Interviewer: A tyrosine on a strand of the target sits among residues from both antibody chains. The target is a Cupin 2 conserved barrel domain protein from Thermaceae, possibly one domain of it, and the binder is an antibody Fv.

The target sequence is: MKLHLIRLCKAQGEARFPGVEGFRAYYLQKPEDVHEPRMYLVLEGEVVVDLPEGNYLHLRRGEAAYLPAEHKITPIDPSVVAVWKP

The starting design is: VH: EVQLVQSGAEVKKPGESLKISCKGSGYTFTSYFIGWVRQMPGKGLEWMGDILPKLSKAFYSEKFKVQVTISADKSISTAYLQWSSLKASDTAMYYCARQGEDPSPVFDYWGQGTLVTVSS VL: DIVMTQTPLSLSVTPGQPASISCRSSQSLTYNDILRYLHWYLQKPGQSPQLLIYEGSNRFEGVPDRFSGSGSGTDFTLKISRVEAEDVGVYYCMQGLQTPLTFGQGTKVEIK

The predicted pose of the binder on its target:
Amino acid sequence: MKLHLIRLCKAQGEARFPGVEGFRAYYLQKPEDVHEPRMYLVLEGEVVVDLPEGNYLHLRRGEAAYLPAEHKITPIDPSVVAVWKP
Amino acid sequence: EVQLVQSGAEVKKPGESLKISCKGSGYTFTSYFIGWVRQMPGKGLEWMGDILPKLSKAFYSEKFKVQVTISADKSISTAYLQWSSLKASDTAMYYCARQGEDPSPVFDYWGQGTLVTVSS
Amino acid sequence: DIVMTQTPLSLSVTPGQPASISCRSSQSLTYNDILRYLHWYLQKPGQSPQLLIYEGSNRFEGVPDRFSGSGSGTDFTLKISRVEAEDVGVYYCMQGLQTPLTFGQGTKVEIK
């Protein structure tokens, strides 16, 4: 099954593969507080991730990060993000 | 073309407040982080924090987060660094710098610096 | 925090001679030789810092080609092939891998 993740996310908010757990792509338009470890890949746009102790990461298209539990992801622009539970 | 112009030197007494400015021009101000870097007399460079003006979102080095406030006014392309109560140990040169593009944070253009002197 | 250590802290150079400055990080600043999160700045006397080398080896616009950067992992080097009088000042490395962003202590380069 081939999916165009960016088009699906912009049209319906998210995309998943049937039978594939722990992976999705979604359209990030507002800040999101996340309480579990995640791996992100930015497919379109840019995001800022707040980390513990005032640290942060700036992720642009093509960039990926493995993040610990307790982070906040904020779109700089409306973004399409693939996310994987480790 | 890219320029960061800082406010002038300040002489203050302990306990006074201060707000210094950094005006950016020649680029899309709101799209780039602006960092603040301290240089104490005769010492090296220290990152204090930065701000992304588009989100009005500031990040601080743990060392500085209770000592200063970083803000921006998008309408006049200006970032600020401010103290509510200055100490003599705040005597230093303060630079603003723009974070450049990919792949990592790098300060590609710097302001001329603002010398802050705090003495009784 | 990533600690950045420069050596030497001071360097006296005869004009026209090469200079070499080392920067060591407390953890790797590279995934490989393509992604390098290390930058070099020069602060000339009485001036603000200016970017020289970004991402380990790329010269910023307007920087003479006598400046070159190399290294990977935790060990990076800035070289000046032939030092000129205008090259005097303090050289800083900085890591851009993670916040807090951190600088080396600086290497003062003087003409003797």
């Amino acid at each position: 099954m081939k999916l165009h993740l960016i088009r699906l996310c912009k049209a319906q908010g998210e995309a998943r593969f049937p039978g594939v757990e722990g992976f999705r792509a979604y359209y990030l338009q507002k800040p999101e507080d996340v309480h579990e470890p995640r791996m992100y890949l930015v497919l379109e746009g840019e995001v800022v991730v707040d980390l513990p102790e005032g640290n942060y990461l700036h992720l642009r298209r093509g960039e990926a990060a493995y993040l610990p539990a307790e982070h906040k992801i904020t779109p700089i622009d409306p973004s399409v993000v693939a996310v994987w539970k480790p | 073309e890219v320029q960061l112009v800082q406010s002038g030197a300040e002489v203050k007494k302990p306990g006074e407040s201060l707000k210094i400015s950094c005006k950016g021009s020649g680029y899309t101000f709101t799209s780039y982080f602006i960092g603040w870097v301290r240089q104490m007399p005769g010492k090296g460079l220290e990152w204090m924090g930065d701000i992304l003006p588009k989100l009005s979102k500031a990040f601080y080095s743990e060392k500085f987060k209770v000592q200063v406030t970083i803000s921006a006014d998008k309408s006049i392309s200006t970032a600020y660094l401010q103290w509510s109560s200055l100490k003599a140990s705040d005597t230093a040169m303060y630079y603003c710098a723009r974070q450049g593009e990919d792949p990592s944070p790098v300060f590609d253009y710097w302001g001329q610096g603002t010398l802050v002197t705090v003495s009784s | 925090d990533i600690v950045m250590t420069q050596t030497p802290l001071s360097l006296s150079v005869t004009p026209g001679q090469p200079a070499s400055i080392s920067c060591r990080s407390s953890q790797s600043l590279t995934y490989n030789d393509i992604l390098r999160y290390l930058h070099w700045y020069l602060q000339k006397p009485g001036q603000s810092p200016q970017l020289l080398i970004y991402e380990g080896s790329n010269r910023f616009e307007g920087v003479p080609d006598r400046f070159s950067g190399s290294g990977s992992g935790t060990d990076f080097t800035l070289k000046i092939s032939r030092v000129e009088a205008e090259d005097v000042g303090v050289y800083y490395c900085m890591q851009g891998l993670q916040t807090p962003l951190t600088f080396g202590q600086g290497t003062k380069v003087e003409i003797k």

How do they meet?

Designer: Every structure and outcome here is a computed prediction, with no binding measurements behind it. HC and LC mark the binder's heavy and light chains, each numbered sequentially. That tyrosine is target Y56, surrounded by HC F33, D50, F59 and Q99 and by LC T99. Nearby, CDR-H2 sets leucines against target I76 and lysines against target D50 and D77.

Interviewer: HC K54 in CDR-H2 forms a salt bridge with target D77. Does K54H strengthen the binder's hold?

Designer: No, predicted binding gets weaker. The mutant has no reliable placement on the target, so its contacts are unknown. Histidine is shorter than lysine and mostly uncharged, which probably makes it a poorer partner for the aspartate.

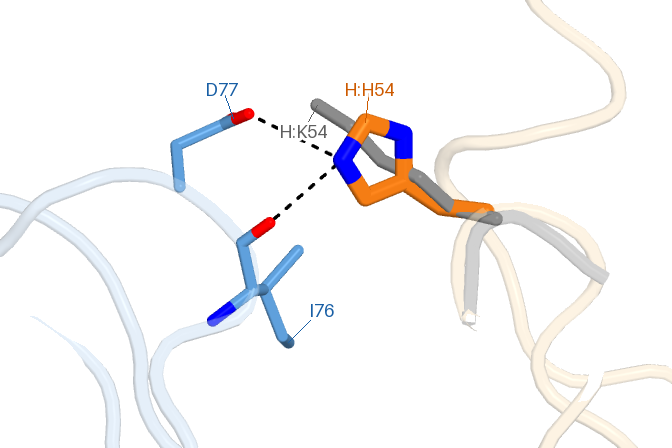
HC K54H near target I76 and D77, with the old side chain gray, the new one orange and target residues blue. Throughout, dashed lines are the polar contacts of just the one model drawn; the discussion ignores those that don't recur across predictions.

Interviewer: HC K57 in CDR-H2 makes a salt bridge with target D50, while LC P100 in CDR-L3 grazes target N55. Is HC K57Q with LC P100L expected to increase affinity?

Designer: No, a large decrease is expected, and the binding arrangement is uncertain. Glutamine removes a positive charge, and replacing proline may loosen the light-chain loop. This mutant cannot separate those effects.

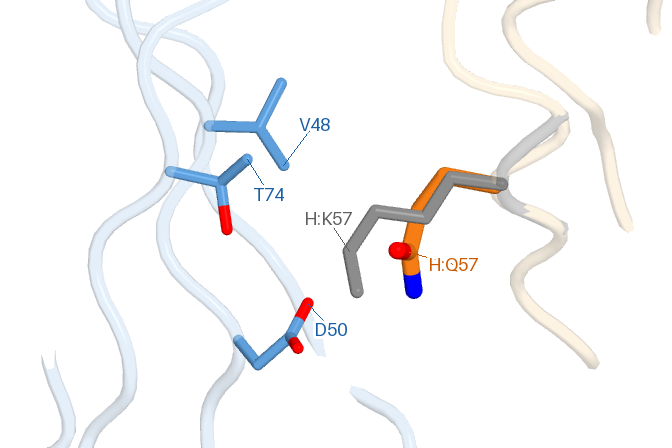
HC K57Q, with the mutant laid onto the earlier design's pose, near target V48, D50 and T74.

Interviewer: HC Q99 in CDR-H3 hydrogen-bonds to target Y56. Is Q99D better, worse or a tie?

Designer: A predicted tie, so the starting design stays. The aspartate makes no lasting target contact, and HC F33 loses its contact with target V48. The glutamine's hydrogen bond seems to contribute little overall.

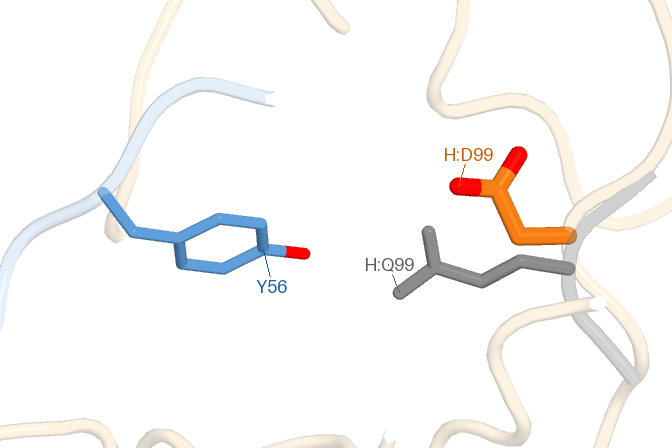
HC Q99D beside target Y56.

Interviewer: HC D50 in CDR-H2 also hydrogen-bonds to target Y56 and rests against it. Does HC D50W tighten the hold?

Designer: No, modelled binding is far weaker, and no dependable complex emerges. Tryptophan cannot accept a hydrogen bond as aspartate does, and its bulk probably crowds the space around the tyrosine.

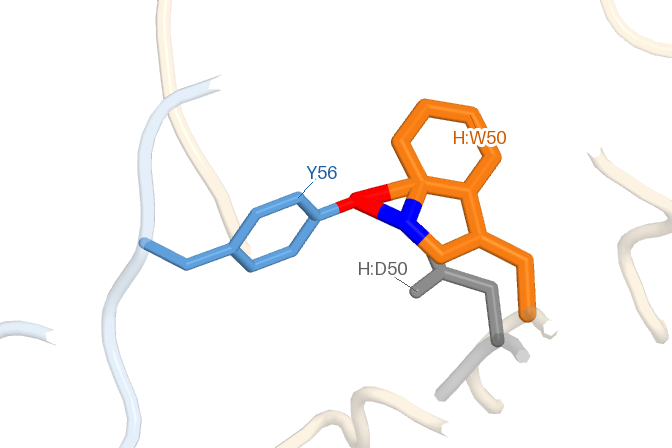
HC D50W beside target Y56.

Interviewer: Back to HC K57 and its salt bridge with target D50. Is K57N alone expected to raise affinity?

Designer: No, a large drop is expected. Its contacts cannot be read with confidence, but short, neutral asparagine presumably lacks both the reach and the charge to pair with target D50. Here, losing the lysine is costly without any light-chain edit.

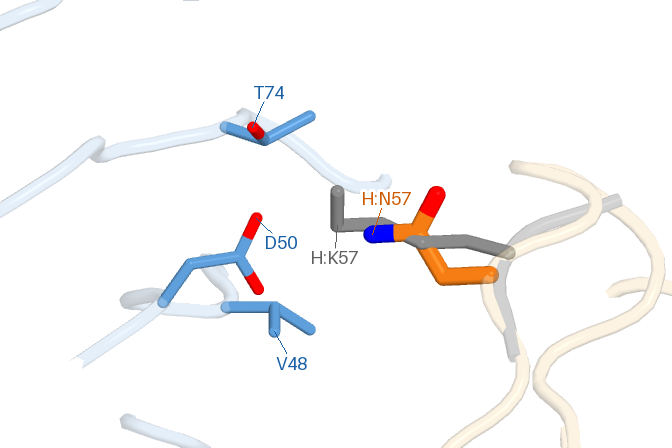
HC K57N with target V48, D50 and T74.

Interviewer: And how would you tag HC K57Y, which puts a ring in place of that same salt-bridging lysine?

Designer: Worse, by prediction, though less severely than asparagine. The placement is again doubtful. Tyrosine's size might recover some surface contact, but these replacements are all neutral, which suggests that the positive charge matters.

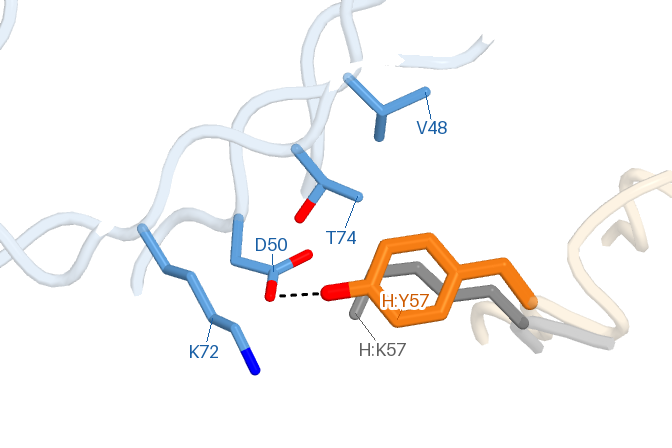
HC K57Y with target V48, D50, K72 and T74.

Interviewer: In CDR-H2, HC L55 leans on target I76, and HC F59 covers target V48, D50 and Y56. Do L55I and F59G together strengthen binding?

Designer: No, computed binding is much weaker, with no trustworthy geometry to inspect. Glycine removes the whole aromatic side chain, while isoleucine stays hydrophobic but branches differently. Losing the ring is the more drastic change, though either edit could contribute.

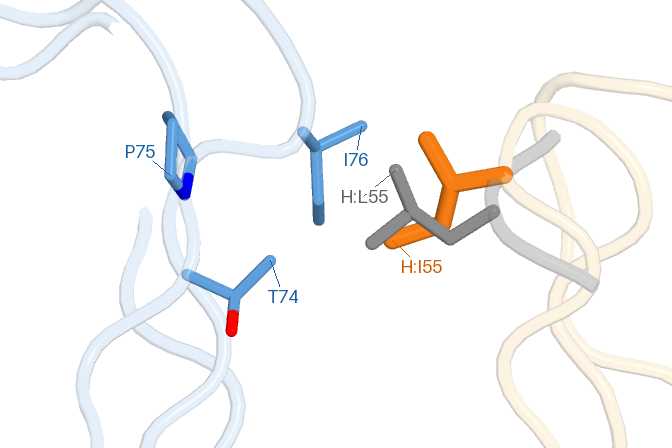
HC L55I near target T74, P75 and I76.

Interviewer: LC R36 in CDR-L1 has no persistent contact with the target. Should R36K increase affinity?

Designer: No change is expected, and the starting design remains the best design so far. Lysine finds no steady partner either, so a swap that keeps the charge plausibly matters little. HC F33 slips off target V48 without apparent cost.

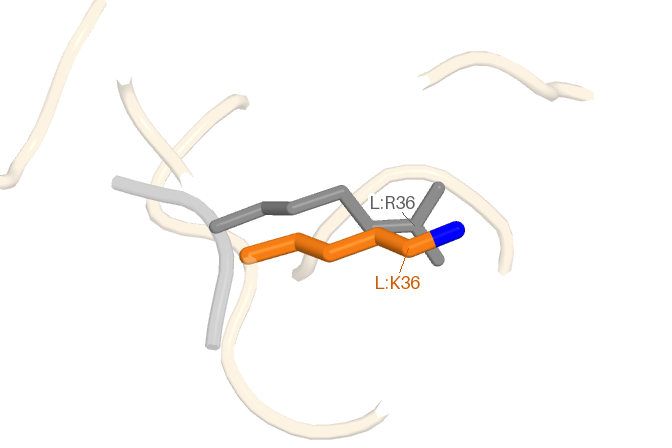
LC R36K, with no target residue close enough to be drawn.

Interviewer: In CDR-H3, HC Q99 has its hydrogen bond to target Y56, and HC P103 has no stable target contact. Is Q99L with P103S better, worse or a tie?

Designer: Better in the prediction, and both edits carry forward. HC L99 only brushes target Y56, and HC S103 lightly touches target R60 and E63. Meanwhile, HC G100 and D102 gain backbone hydrogen bonds to target R60. The loop may settle more favorably against that arginine, but neither edit can take the credit alone.

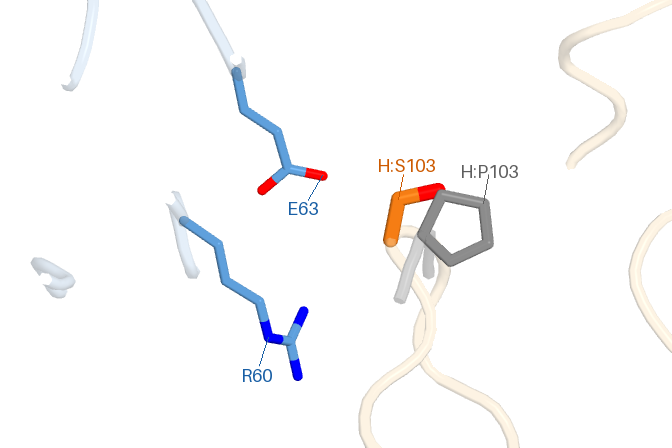
HC P103S near target R60 and E63.

Interviewer: HC D102 in that loop now has a backbone hydrogen bond to target R60. Does D102S strengthen the hold?

Designer: Yes, predicted binding strengthens, making this the best design so far. Serine keeps the backbone bond, while target V48 gains contact with HC K57 and loses it with HC F33. Those contacts don't readily explain the gain. Perhaps a small, neutral side chain suits the loop better.

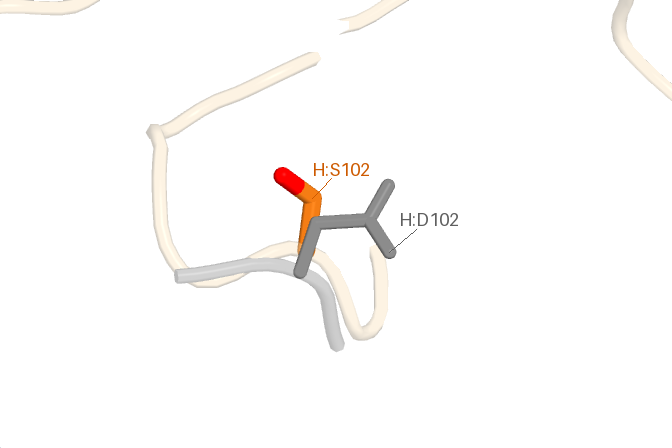
HC D102S, with no target residue near enough to be shown.

Interviewer: HC L99 skims target Y56, and HC S103 skims target R60 and E63. With HC S102 in place, are the reversions L99Q and S103P expected to increase affinity?

Designer: No, a decrease is expected, so leucine and serine stay. Glutamine recovers its hydrogen bond to target Y56, proline still grazes target R60 and E63, and HC F59 loses contact with target D50. The leucine and serine pair is favored with either residue at HC 102, possibly through loop shape. Restoring a hydrogen bond need not improve a design.

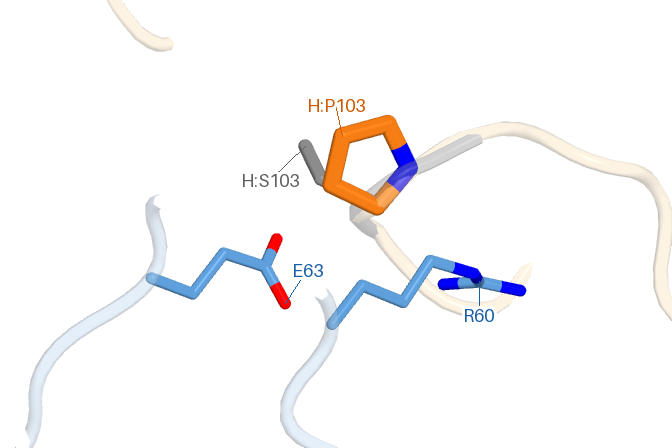
HC S103P near target R60 and E63.

Interviewer: HC F59 lies across target V48, D50 and Y56. What tag does F59Y get?

Designer: A computed tie, so phenylalanine stays. Tyrosine keeps those contacts and adds a hydrogen bond to target D50. HC L55 also reaches target T74, while HC K57 leaves target V48. The ring probably does the main work, and the hydroxyl's new bond may only repay the cost of leaving water.

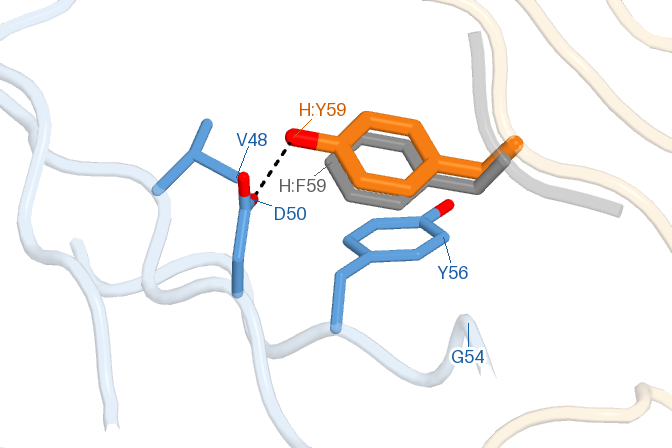
HC F59Y with target V48, D50, G54 and Y56.

Interviewer: HC L52 in CDR-H2 sits against target I76. Does L52V strengthen binding?

Designer: Yes, modelled binding is stronger, and this becomes the best design so far. Valine still meets target I76, now joined by HC F33 and K54. HC E101 gains a backbone hydrogen bond to target R60, while HC K57 loses contact with target V48. The smaller hydrophobic side chain may let its neighbors close around the isoleucine.

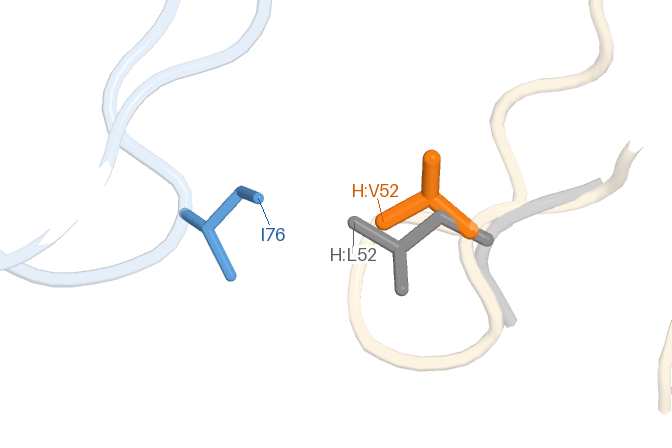
HC L52V beside target I76.

Interviewer: Consider HC F59 again, over target V48, D50 and Y56. Is F59D expected to raise affinity?

Designer: No, a large decrease is expected, and the mutant has no convincing placement. Aspartate removes the ring and would bring a negative charge near target D50. Alongside the tyrosine tie and the glycine-containing mutant, this suggests the position needs an aromatic surface.

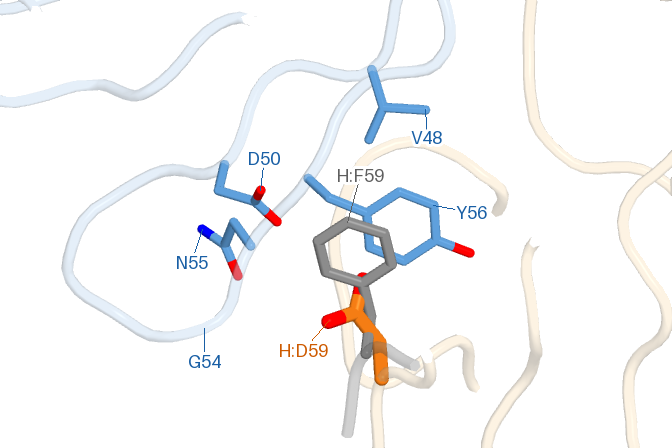
HC F59D with target V48, D50, G54, N55 and Y56.

Interviewer: HC L55 rests on target I76. Is L55G better, worse or a tie?

Designer: Far worse, as predicted here, so leucine stays. Glycine makes no sustained target contact, and HC K57 regaining target V48 does not compensate. The likely cost is lost hydrophobic cover for target I76, perhaps with a floppier loop as well.

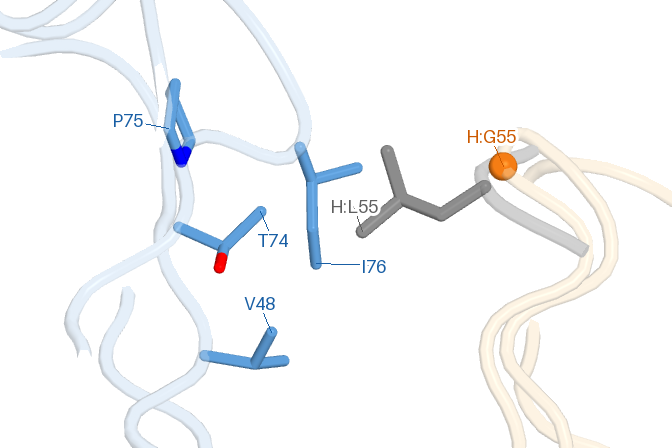
HC L55G with target V48, T74, P75 and I76.

Interviewer: Which design ranks highest overall?

Designer: The one carrying HC L52V, Q99L, D102S and P103S, with the light chain unchanged. It is predicted to be far better than the start, and its interface is modelled with confidence.

Its sequence is: VH: EVQLVQSGAEVKKPGESLKISCKGSGYTFTSYFIGWVRQMPGKGLEWMGDIVPKLSKAFYSEKFKVQVTISADKSISTAYLQWSSLKASDTAMYYCARLGESSSPVFDYWGQGTLVTVSS VL: DIVMTQTPLSLSVTPGQPASISCRSSQSLTYNDILRYLHWYLQKPGQSPQLLIYEGSNRFEGVPDRFSGSGSGTDFTLKISRVEAEDVGVYYCMQGLQTPLTFGQGTKVEIK

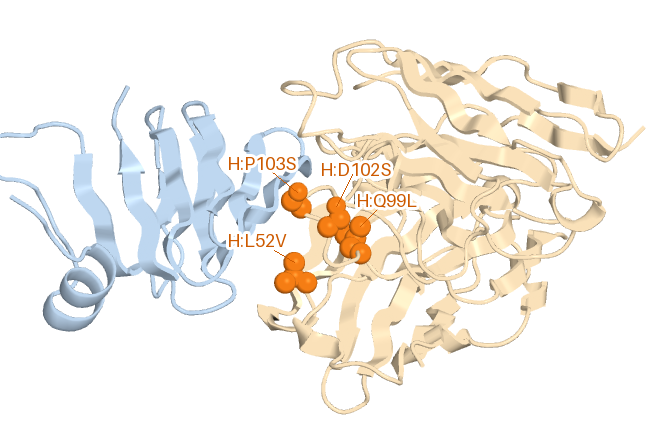
The whole final complex, with the target pale blue, the binder pale orange and side chains that differ from the start as orange spheres.

Interviewer: So what does this target want from a binder?

Designer: The predictions favor a close fit around target Y56, with a small hydrogen-bonding aspartate at HC 50 and phenylalanine or tyrosine at HC 59. HC F33, HC W47 and LC T99 also line that site, though no mutant tests them. They favor lysines at HC 54 and 57, facing target D77 and D50 respectively, and hydrophobic cover for target I76 from valine at HC 52 and leucine at HC 55.

In CDR-H3, they favor HC L99 and S103 as a pair, plus HC S102, with the loop meeting target R60 through backbone hydrogen bonds. They argue against neutralizing either lysine, putting bulk at HC 50, stripping the side chain from HC 55, or trading the ring at HC 59 for an acid.